# Shaping a minibinder against a folate pathway enzyme

The target is 2-amino-4-hydroxy-6-hydroxymethyldihydropteridine diphosphokinase from Synechococcales, possibly a single domain of it.

Target sequence: MPLCRKTSAVALGSNLGDSLELLSTAAQALQQLAAAGSFRCSPLFRTAPVGGPVDQPDFINAVVLLDWQDTPEQLLQQLQQLEAAAGRQRLIANGPRSLDLDLLWCGMEQRCSAFLELPHPRLAQRRFVLQPLAALDPTLVPPGQGLSVSALLARVEQLGEEPPPEQLQFPHSWPG

Starting minibinder, 78 residues: RRKPKVIVIKLPEDVDDEEFKNKNLIFISRKDGYAVAFGNYFYEFKNLEELIEIAEKFKEKKKLYKIFKKLIELLKKQ

Co-folded model of the target and the binder:
């Protein structure tokens, strides 16, 4: 039986190691995981870290849209395997992650467990998620939000709690 | 430079073992070697010879082994 396609969003971030290479690898893997013709990838953005260790490097962020034909749990498992397989640099003291992949939503699926929360509970409050989404489709209404990405982004910008992400004019090969 | 950095291969529904059913094998080329992830397995390796050794561990899983042989052939062309 054919599986129902679930339009899904994945946030990508990296602030350690060769971030562009790690993000390009992740995006290329997501393109191959996506149902045929469904993969869309935002530009790259540089964002200042909010919280966490002092002197933490800036993040490079992007968002991918794709159709997924299996369960959200299986998609999360693929993201976790990709994080592991992309490699990690580990400082003995902290071992910060070189690649973060967050599942933002998977179709209209809802989850509320320690393993998985869908839609992601903080997506509407994160400029580093909303701004790449707006670059992809400002009229998109994320599941559970009731407002377009552009409206959500305007709301977060008015709060002034996060510095604006800087869209990178990178590189002729993004996402590769 | 034109080498694929990542290869994702969908495992067939009729793969020999339930842990691989409806899953993907993910192969990644990195600066310091390679990694492959599939089912509950994860291997890092440095060269084609090591990939062949990994594949031999799964020789009895005929359909998975065929996918490893495909991956080995892709790496030989690089």
């Amino acid at each position: 039986m054919p599986l129902c396609r679930k339009t899904s969003a994945v946030a990508l971030g990296s602030n350690l190691g060769d971030s562009l290479e790690l993000l390009s690898t992740a995006a290329q893997a997501l393109q191959q995981l996506a149902a045929a013709g469904s993969f869309r990838c935002s530009p790259l953005f540089r964002t200042a870290p909010v919280g966490g260790p002092v002197d933490q490097p800036d993040f490079i962020n992007a968002v991918v849209l794709l159709d997924w034909q299996d369960t959200p749990e299986q998609l999360l498992q693929q993201l976790q395997q990709l994080e592991a397989a992309a490699g990690r640099q580990r400082l003995i003291a902290n071992g910060p992650r070189s690649l973060d992949l967050d599942l933002l939503w998977c179709g209209m699926e809802q989850r509320c467990s320690a393993f998985l929360e869908l839609p992601h509970p903080r997506l509407a409050q994160r400029r580093f998620v909303l701004q790449p989404l707006a670059a992809l489709d400002p009229t998109l209404v994320p599941p559970g939000q009731g407002l377009s990405v552009s409206a959500l982004l305007a709301r977060v910008e008015q709060l002034g709690e996060e510095p604006p992400p800087e869209q990178l004019q990178f590189p002729h090969s993004w996402p590769g | 430079r034109r080498k694929p950095k990542v290869i994702v291969i969908k495992l067939p529904e009729d793969v020999d073992d339930e842990e691989f059913k409806n899953k993907n094998l993910i192969f990644i080329s990195r600066k310091d070697g390679y990694a492959v992830a599939f089912g509950n397995y994860f291997y890092e390796f440095k060269n084609l010879e090591e990939l062949i050794e990994i594949a031999e561990k799964f020789k009895e899983k005929k359909k998975l082994y065929k996918i490893f042989k495909k991956l080995i052939e892709l790496l030989k062309k690089q």

The site is mostly helical, with one side running from target Glu21 to Leu33 and the other from target Gln74 to Ala86. It offers alanines and leucines for packing, glutamines for hydrogen bonding, and an acidic corner at target Asp18 and Glu21.

The binder meets it mainly with β-strands. Binder Val6 and Val8 make backbone hydrogen bonds with target Gln32, while binder Ile28, Arg30, Ala35 and Phe42 gather around target Ala85.

All structures and binding changes here are computed predictions, not measurements. Each round mutates the parent, the best design so far, and residues belong to the binder unless identified as the target's.

## Round 1

The pair p.Ile26Gln + p.Gly39Leu is predicted to weaken binding greatly. In the parent, Ile26 grazes target Gln78, Gln81 and Leu82, and Gly39 makes a backbone hydrogen bond with target Gln81. The variant cannot be placed reliably on the target. Leucine may distort a loop suited to glycine, or glutamine may be too polar for position 26, but the effects cannot be separated.

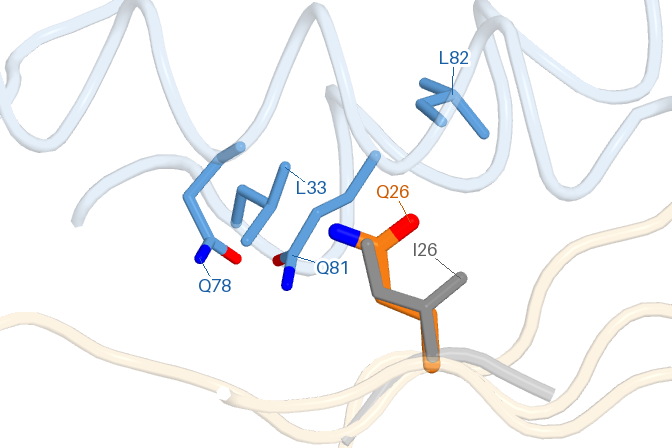
The p.Ile26Gln mutation overlaid on the parent's pose, with the old side chain gray, the new one orange, and target Leu33, Gln78, Gln81 and Leu82 blue. These views use one predicted model apiece and draw its polar contacts as dashes; the discussion ignores those that don't recur across predictions.

## Round 2

With p.Lys46Glu + p.Lys66Glu, predicted binding is essentially unchanged. Position 46 lies in a loop and position 66 in the second helix, and neither keeps contact with the target before or after. The charge reversals are probably too remote to matter, and the parent stays.

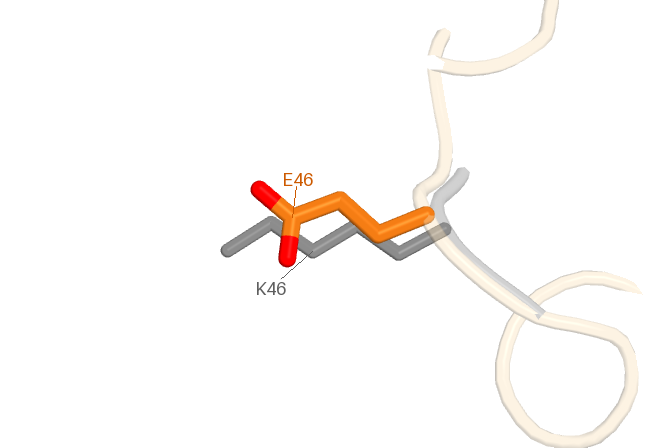
The p.Lys46Glu mutation, with no target residue near enough to draw.

## Round 3

Combining p.Asn24Asp + p.Lys31Leu is expected to hurt badly. Asn24, on the second strand, rests against target Leu33 and hydrogen-bonds to target Gln78, while the loop residue Lys31 forms a salt bridge with target Asp18. No dependable complex emerges for the variant. Placing a charge beside a leucine and removing an ion pair are both plausible costs.

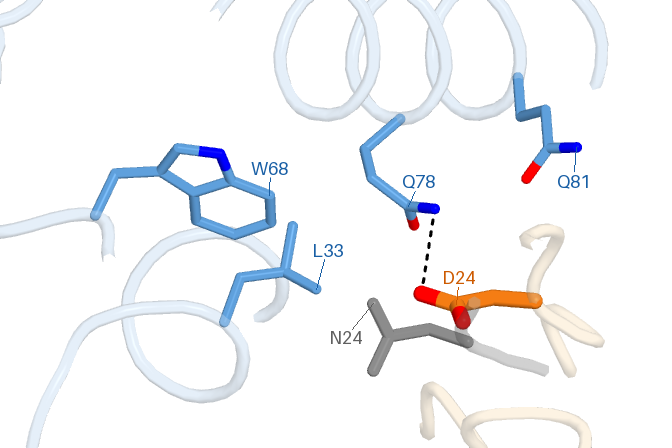
The p.Asn24Asp mutation with target Leu33, Trp68, Gln78 and Gln81.

## Round 4

Predicted binding is stronger with p.Ser29Ala + p.Glu44Leu, and this variant becomes the parent. Neither strand position touches the target consistently before or after, although Lys23 now leans on target Gln77. The less polar side chains may act indirectly by settling the binder's sheet; neither can be credited alone.

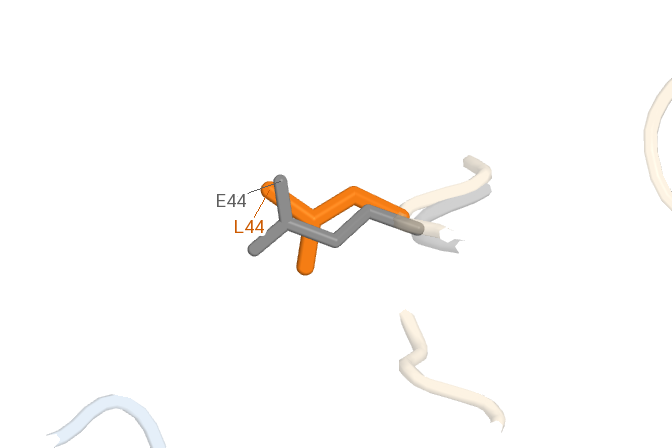
The p.Glu44Leu mutation, with no target residue in drawing range.

## Round 5

The single mutation p.Phe42Thr is predicted to strengthen binding and is carried forward. On the fourth strand, Phe42 lies against target Ala84 and Ala85, which threonine only brushes. The contact between Lys23 and target Gln77 also disappears, so added contact does not explain the gain. A small, β-branched residue may suit the strand better than a bulky ring.

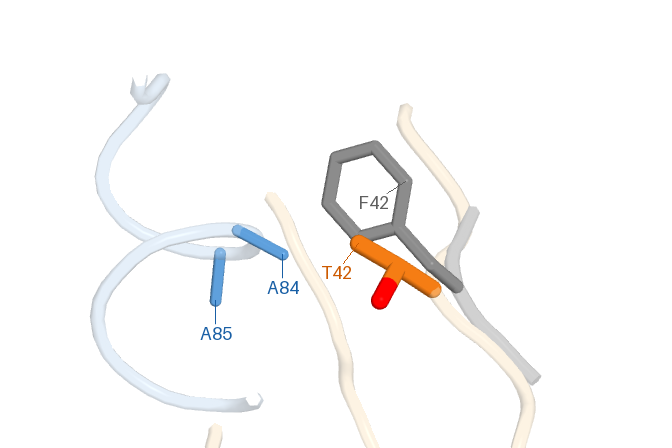
The p.Phe42Thr mutation beside target Ala84 and Ala85.

## Round 6

Together, p.Arg1Phe + p.Arg30Leu are predicted to weaken binding and are dropped. Position 1 has no lasting target contact in either form. On the second strand, Arg30 hydrogen-bonds to the backbone of target Ala85, which a leucine side chain cannot do. Leu30 instead meets target Gln89 and Leu44 reaches target Arg88, while Ile28 leaves target Ala85 and Ala86. This suggests that the sheet shifts when it loses a polar anchor.

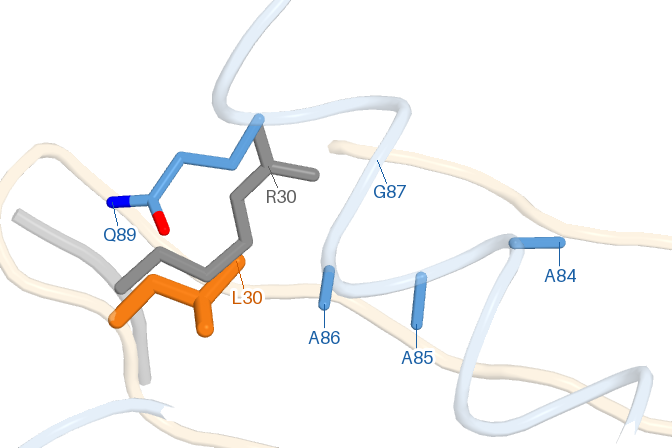
The p.Arg30Leu mutation with target Ala84 to Gly87 and Gln89.

## Round 7

Predicted binding is far weaker after p.Ala37Arg. Ala37, on the third strand, sits against target Gln81, and the variant has no convincing bound arrangement. A long, charged side chain probably cannot fit between sheet and helix while keeping its charge solvated.

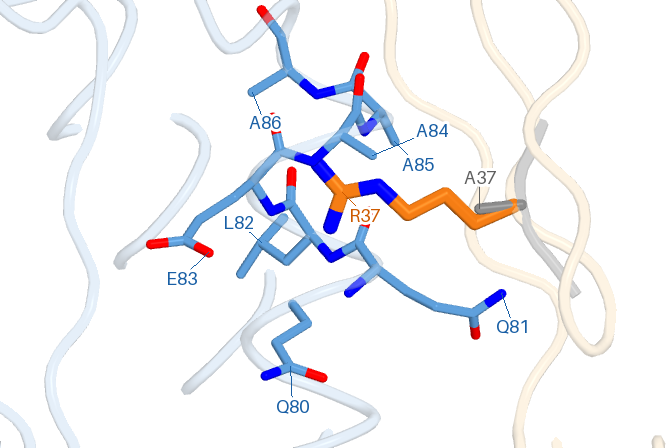
The p.Ala37Arg mutation overlaid on the parent's pose, with target Gln80 to Ala86.

## Round 8

The combination p.Ala37Arg + p.Phe38Tyr is expected to hurt severely. In the parent, Ala37 meets target Gln81, while its neighbour Phe38 only skims that residue. The variant's position on the target is again uncertain. Arginine alone produces a similar loss, and the added hydroxyl next door offers no evident rescue.

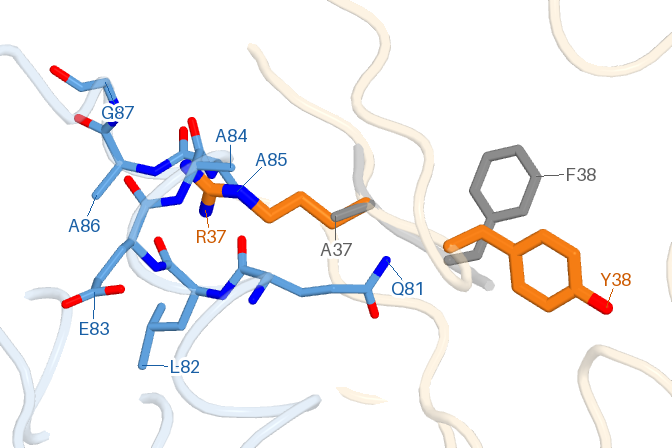
The p.Ala37Arg + p.Phe38Tyr mutations overlaid on the parent's pose, with target Gln81 to Gly87.

## Round 9

On its own, p.Asn22Tyr is predicted to weaken binding, so the parent stays. The loop residue Asn22 lightly touches target Gln74, and tyrosine makes only glancing contact with target Gln74 and Gln78. The ring finds no firm seat, but these contacts do not explain the loss.

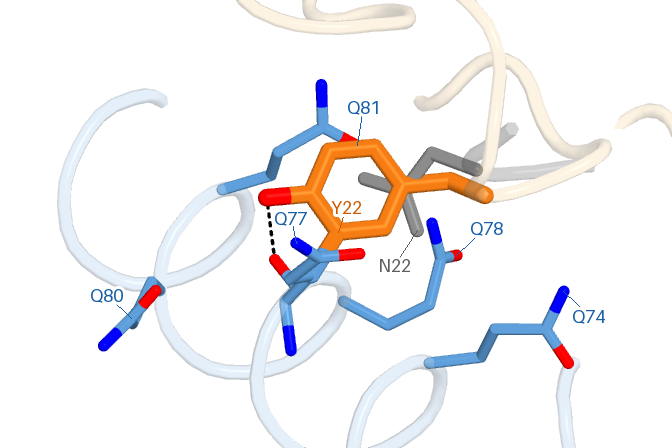
The p.Asn22Tyr mutation with target Gln74, Gln77, Gln78, Gln80 and Gln81.

## Round 10

With p.Val6Lys, predicted binding is much weaker. Val6, on the first strand, nestles against target Thr25, Gln28 and Ala29 and makes a backbone hydrogen bond with target Gln32. The lysine variant yields no trustworthy complex. Valine is compact and favors strand geometry, so a flexible, charged replacement may disturb both the packing and the backbone alignment.

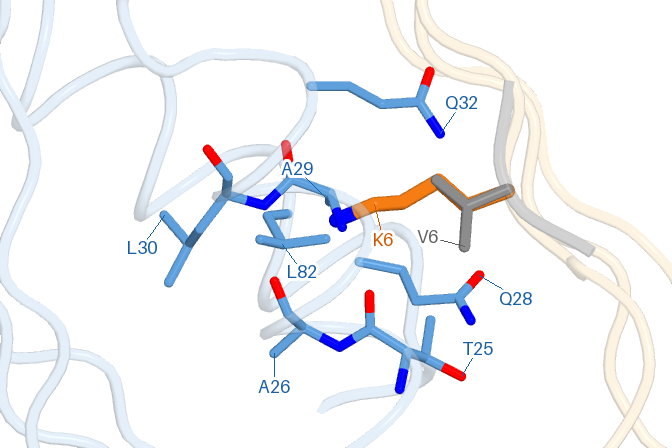
The p.Val6Lys mutation overlaid on the parent's pose, near target Thr25, Gln28, Ala29 and Gln32.

## Round 11

The pair p.Asn22Tyr + p.Lys31Asn leaves predicted binding about level and is not kept. Tyr22 now lies against target Gln77. Asn31 gives up the salt bridge with target Asp18 but stays against target Glu21 and adds a backbone hydrogen bond to it. Arg30 gains contact with target Glu21 and Leu22, whereas Ile28 leaves target Ala85 and Ala86, and Asp32 nears the like charge of target Glu21. Since Tyr22 alone is unfavorable, Asn31 may be compensating for it.

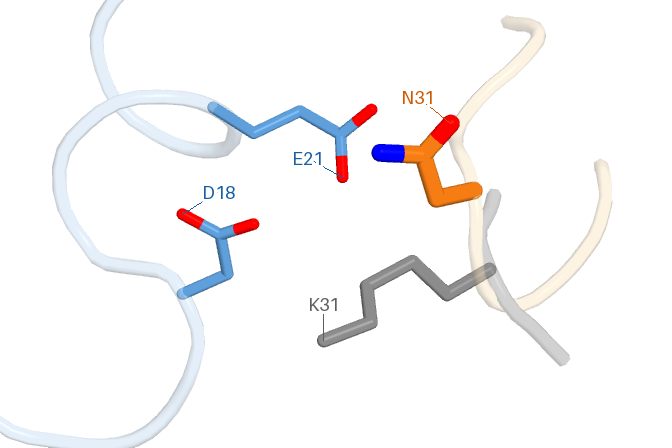
The p.Lys31Asn mutation with target Asp18 and Glu21.

## Round 12

Introducing p.Ala37Lys is predicted to weaken binding sharply. Alanine fits against target Gln81, but with lysine the binder has no reliable placement. Lysine and arginine thus behave alike, supporting the inference that this position rejects long, positively charged side chains.

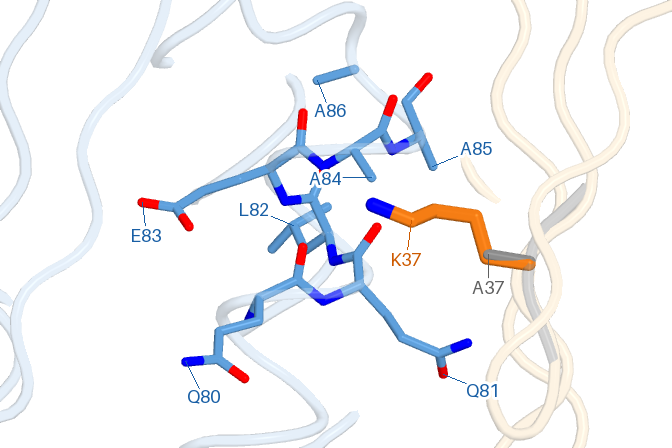
The p.Ala37Lys mutation overlaid on the parent's pose, with target Gln80 to Ala86.

## Round 13

The mutations p.Pro4Met + p.Asn22Gly are expected to make little difference, and the parent is retained. Loop position 4 holds no steady contact with either side chain. Asn22 grazes target Gln74, and glycine similarly grazes target Asp70 and Gln74, so the asparagine side chain appears dispensable.

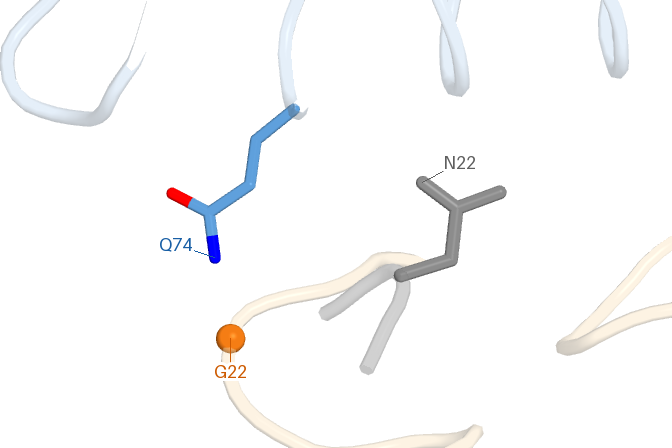
The p.Asn22Gly mutation near target Gln74, with the parent overlaid on the variant's pose.

## Round 14

Predicted binding is far weaker with p.Pro4Ile + p.Ala37Arg. Pro4 has no persistent target contact, Ala37 meets target Gln81, and the variant cannot be positioned with confidence. Arg37 is enough to account for the loss, so little can be learned about Ile4.

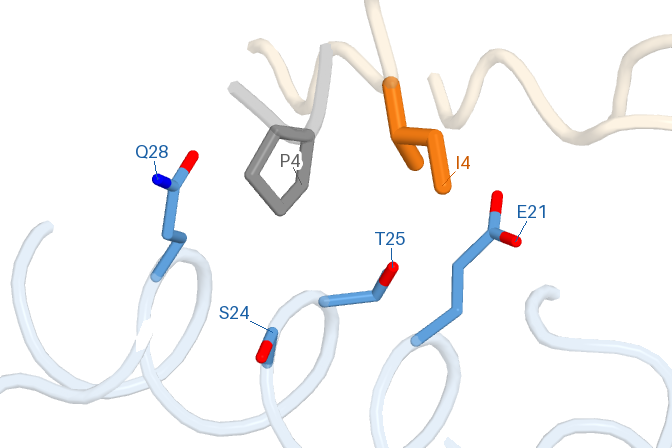
The p.Pro4Ile mutation overlaid on the parent's pose, with target Glu21, Ser24, Thr25 and Gln28.

## Round 15

The pair p.Ala37Ile + p.Ile67Val is expected to help, and the variant becomes the parent. Where alanine meets target Gln81, Ile37 also reaches target Leu82 and Ala85. Position 67, in the second helix, stays off the interface.

Elsewhere, Ile26 settles against target Leu33, and target Glu21 gains packing from Arg30 and a backbone hydrogen bond with Lys31. Asn24 loses its hydrogen bond to target Gln78, and Ile28 leaves target Ala85 and Ala86. Better hydrophobic filling at position 37 is a plausible explanation, although neither mutation is tested alone.

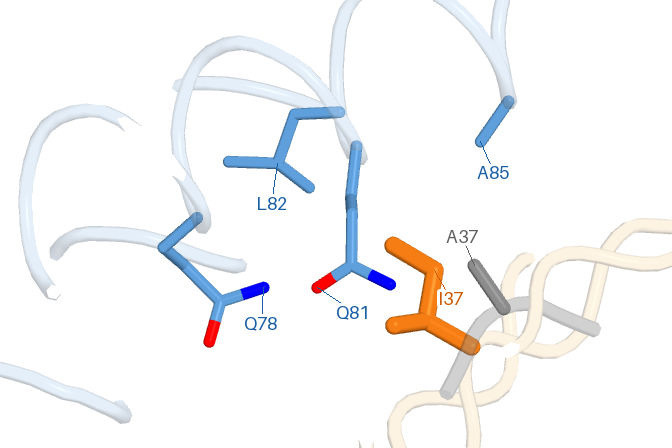
The p.Ala37Ile mutation with target Gln78, Gln81, Leu82 and Ala85.

## Round 16

Applying p.Arg30Met + p.Ile37Val is predicted to weaken binding greatly. In the parent, Arg30 stretches across target Glu21, Leu22, Thr25 and Ala86 and hydrogen-bonds to the backbone of target Ala85. No credible complex is obtained for the variant. Methionine lacks arginine's hydrogen bond donors, and valine may cover target Gln81, Leu82 and Ala85 less fully than isoleucine. Either could contribute.

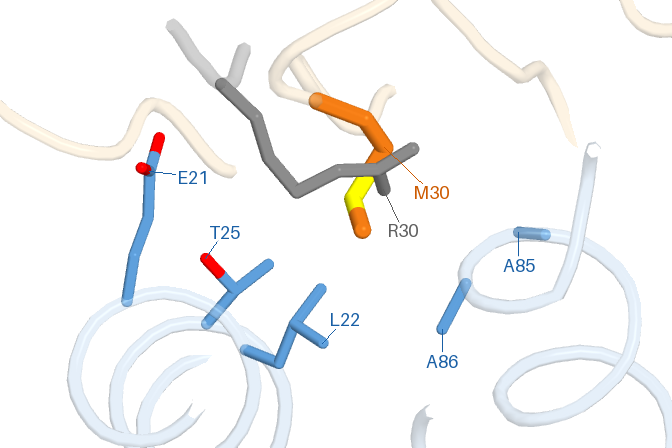
The p.Arg30Met mutation with target Glu21, Leu22, Thr25, Ala85 and Ala86.

## Round 17

Predicted binding is about the same after p.Ala29Gln, which is not adopted. Either side chain at this second-strand position only brushes target Thr25. Asn22 and Tyr41 gain hydrogen bonds with target Gln81 and Ile26 meets target Gln78, while Lys23 loses its bond to target Gln77. Extra modelled contacts need not bring a net benefit.

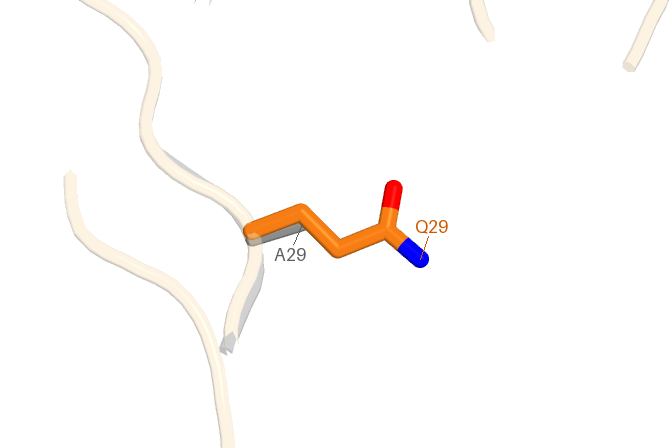
The p.Ala29Gln mutation, with no target residue close enough to show.

## Round 18

The mutation p.Arg30Gly is expected to hurt greatly. Glycine removes the side chain that spans target Glu21, Leu22, Thr25 and Ala86 and bonds to the backbone of target Ala85, and the binder no longer has a well-defined placement. This single change isolates Arg30, whose value probably lies in bridging both sides of the site, although glycine may also loosen the strand.

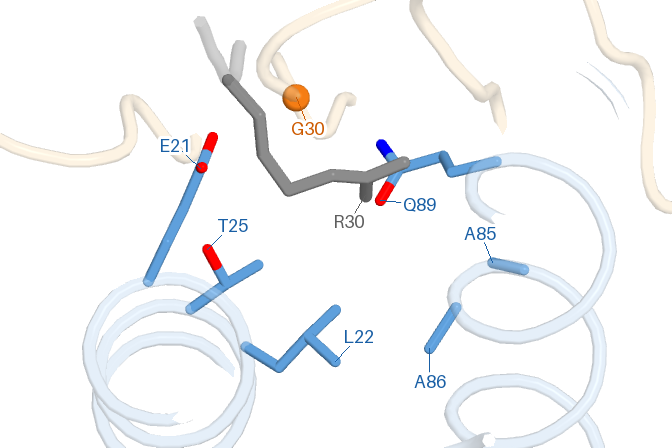
The p.Arg30Gly mutation with target Glu21, Leu22, Thr25, Ala85, Ala86 and Gln89.

## The resulting design

The best design comes from round 15 and carries p.Ser29Ala + p.Ala37Ile + p.Phe42Thr + p.Glu44Leu + p.Ile67Val. Its predicted binding is far stronger than the starting design's, and its interface is modelled with confidence.

Final sequence: RRKPKVIVIKLPEDVDDEEFKNKNLIFIARKDGYAVIFGNYTYLFKNLEELIEIAEKFKEKKKLYKVFKKLIELLKKQ

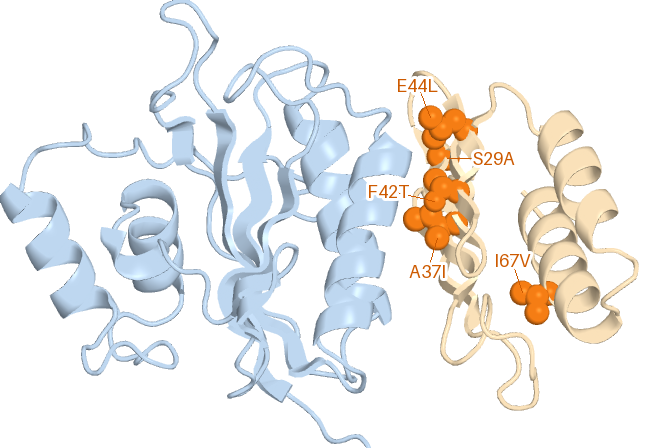
The whole final complex, with the target pale blue, the binder pale orange, and side chains that differ from the start as orange spheres.

## What this target wants from a binder

The predictions favor a sheet that lays uncharged, mostly aliphatic side chains against the target helix at Gln81, Leu82, Ala84 and Ala85. Binder Ala35, Ile37, Thr42 and Leu44 cover this patch in the final model. Size depends on position: threonine is preferred to phenylalanine at 42, whereas 37 has room for isoleucine.

Across the site, the predictions favor compact Val6 against target Thr25 and Ala29, with Val6 and Val8 keeping their backbone hydrogen bonds to target Gln32. Arg30 links the two sides, combining a long side chain for packing with a tip that donates hydrogen bonds.

The clearest things to avoid are arginine or lysine at 37, lysine at 6, and loss of Arg30. Asp24 with Leu31, and Gln26 with Leu39, are strongly disfavored as pairs, and tyrosine alone at 22 is disfavored less severely. Positions 46 and 66 tolerate joint charge reversal, so the predictions leave more freedom there, away from the interface.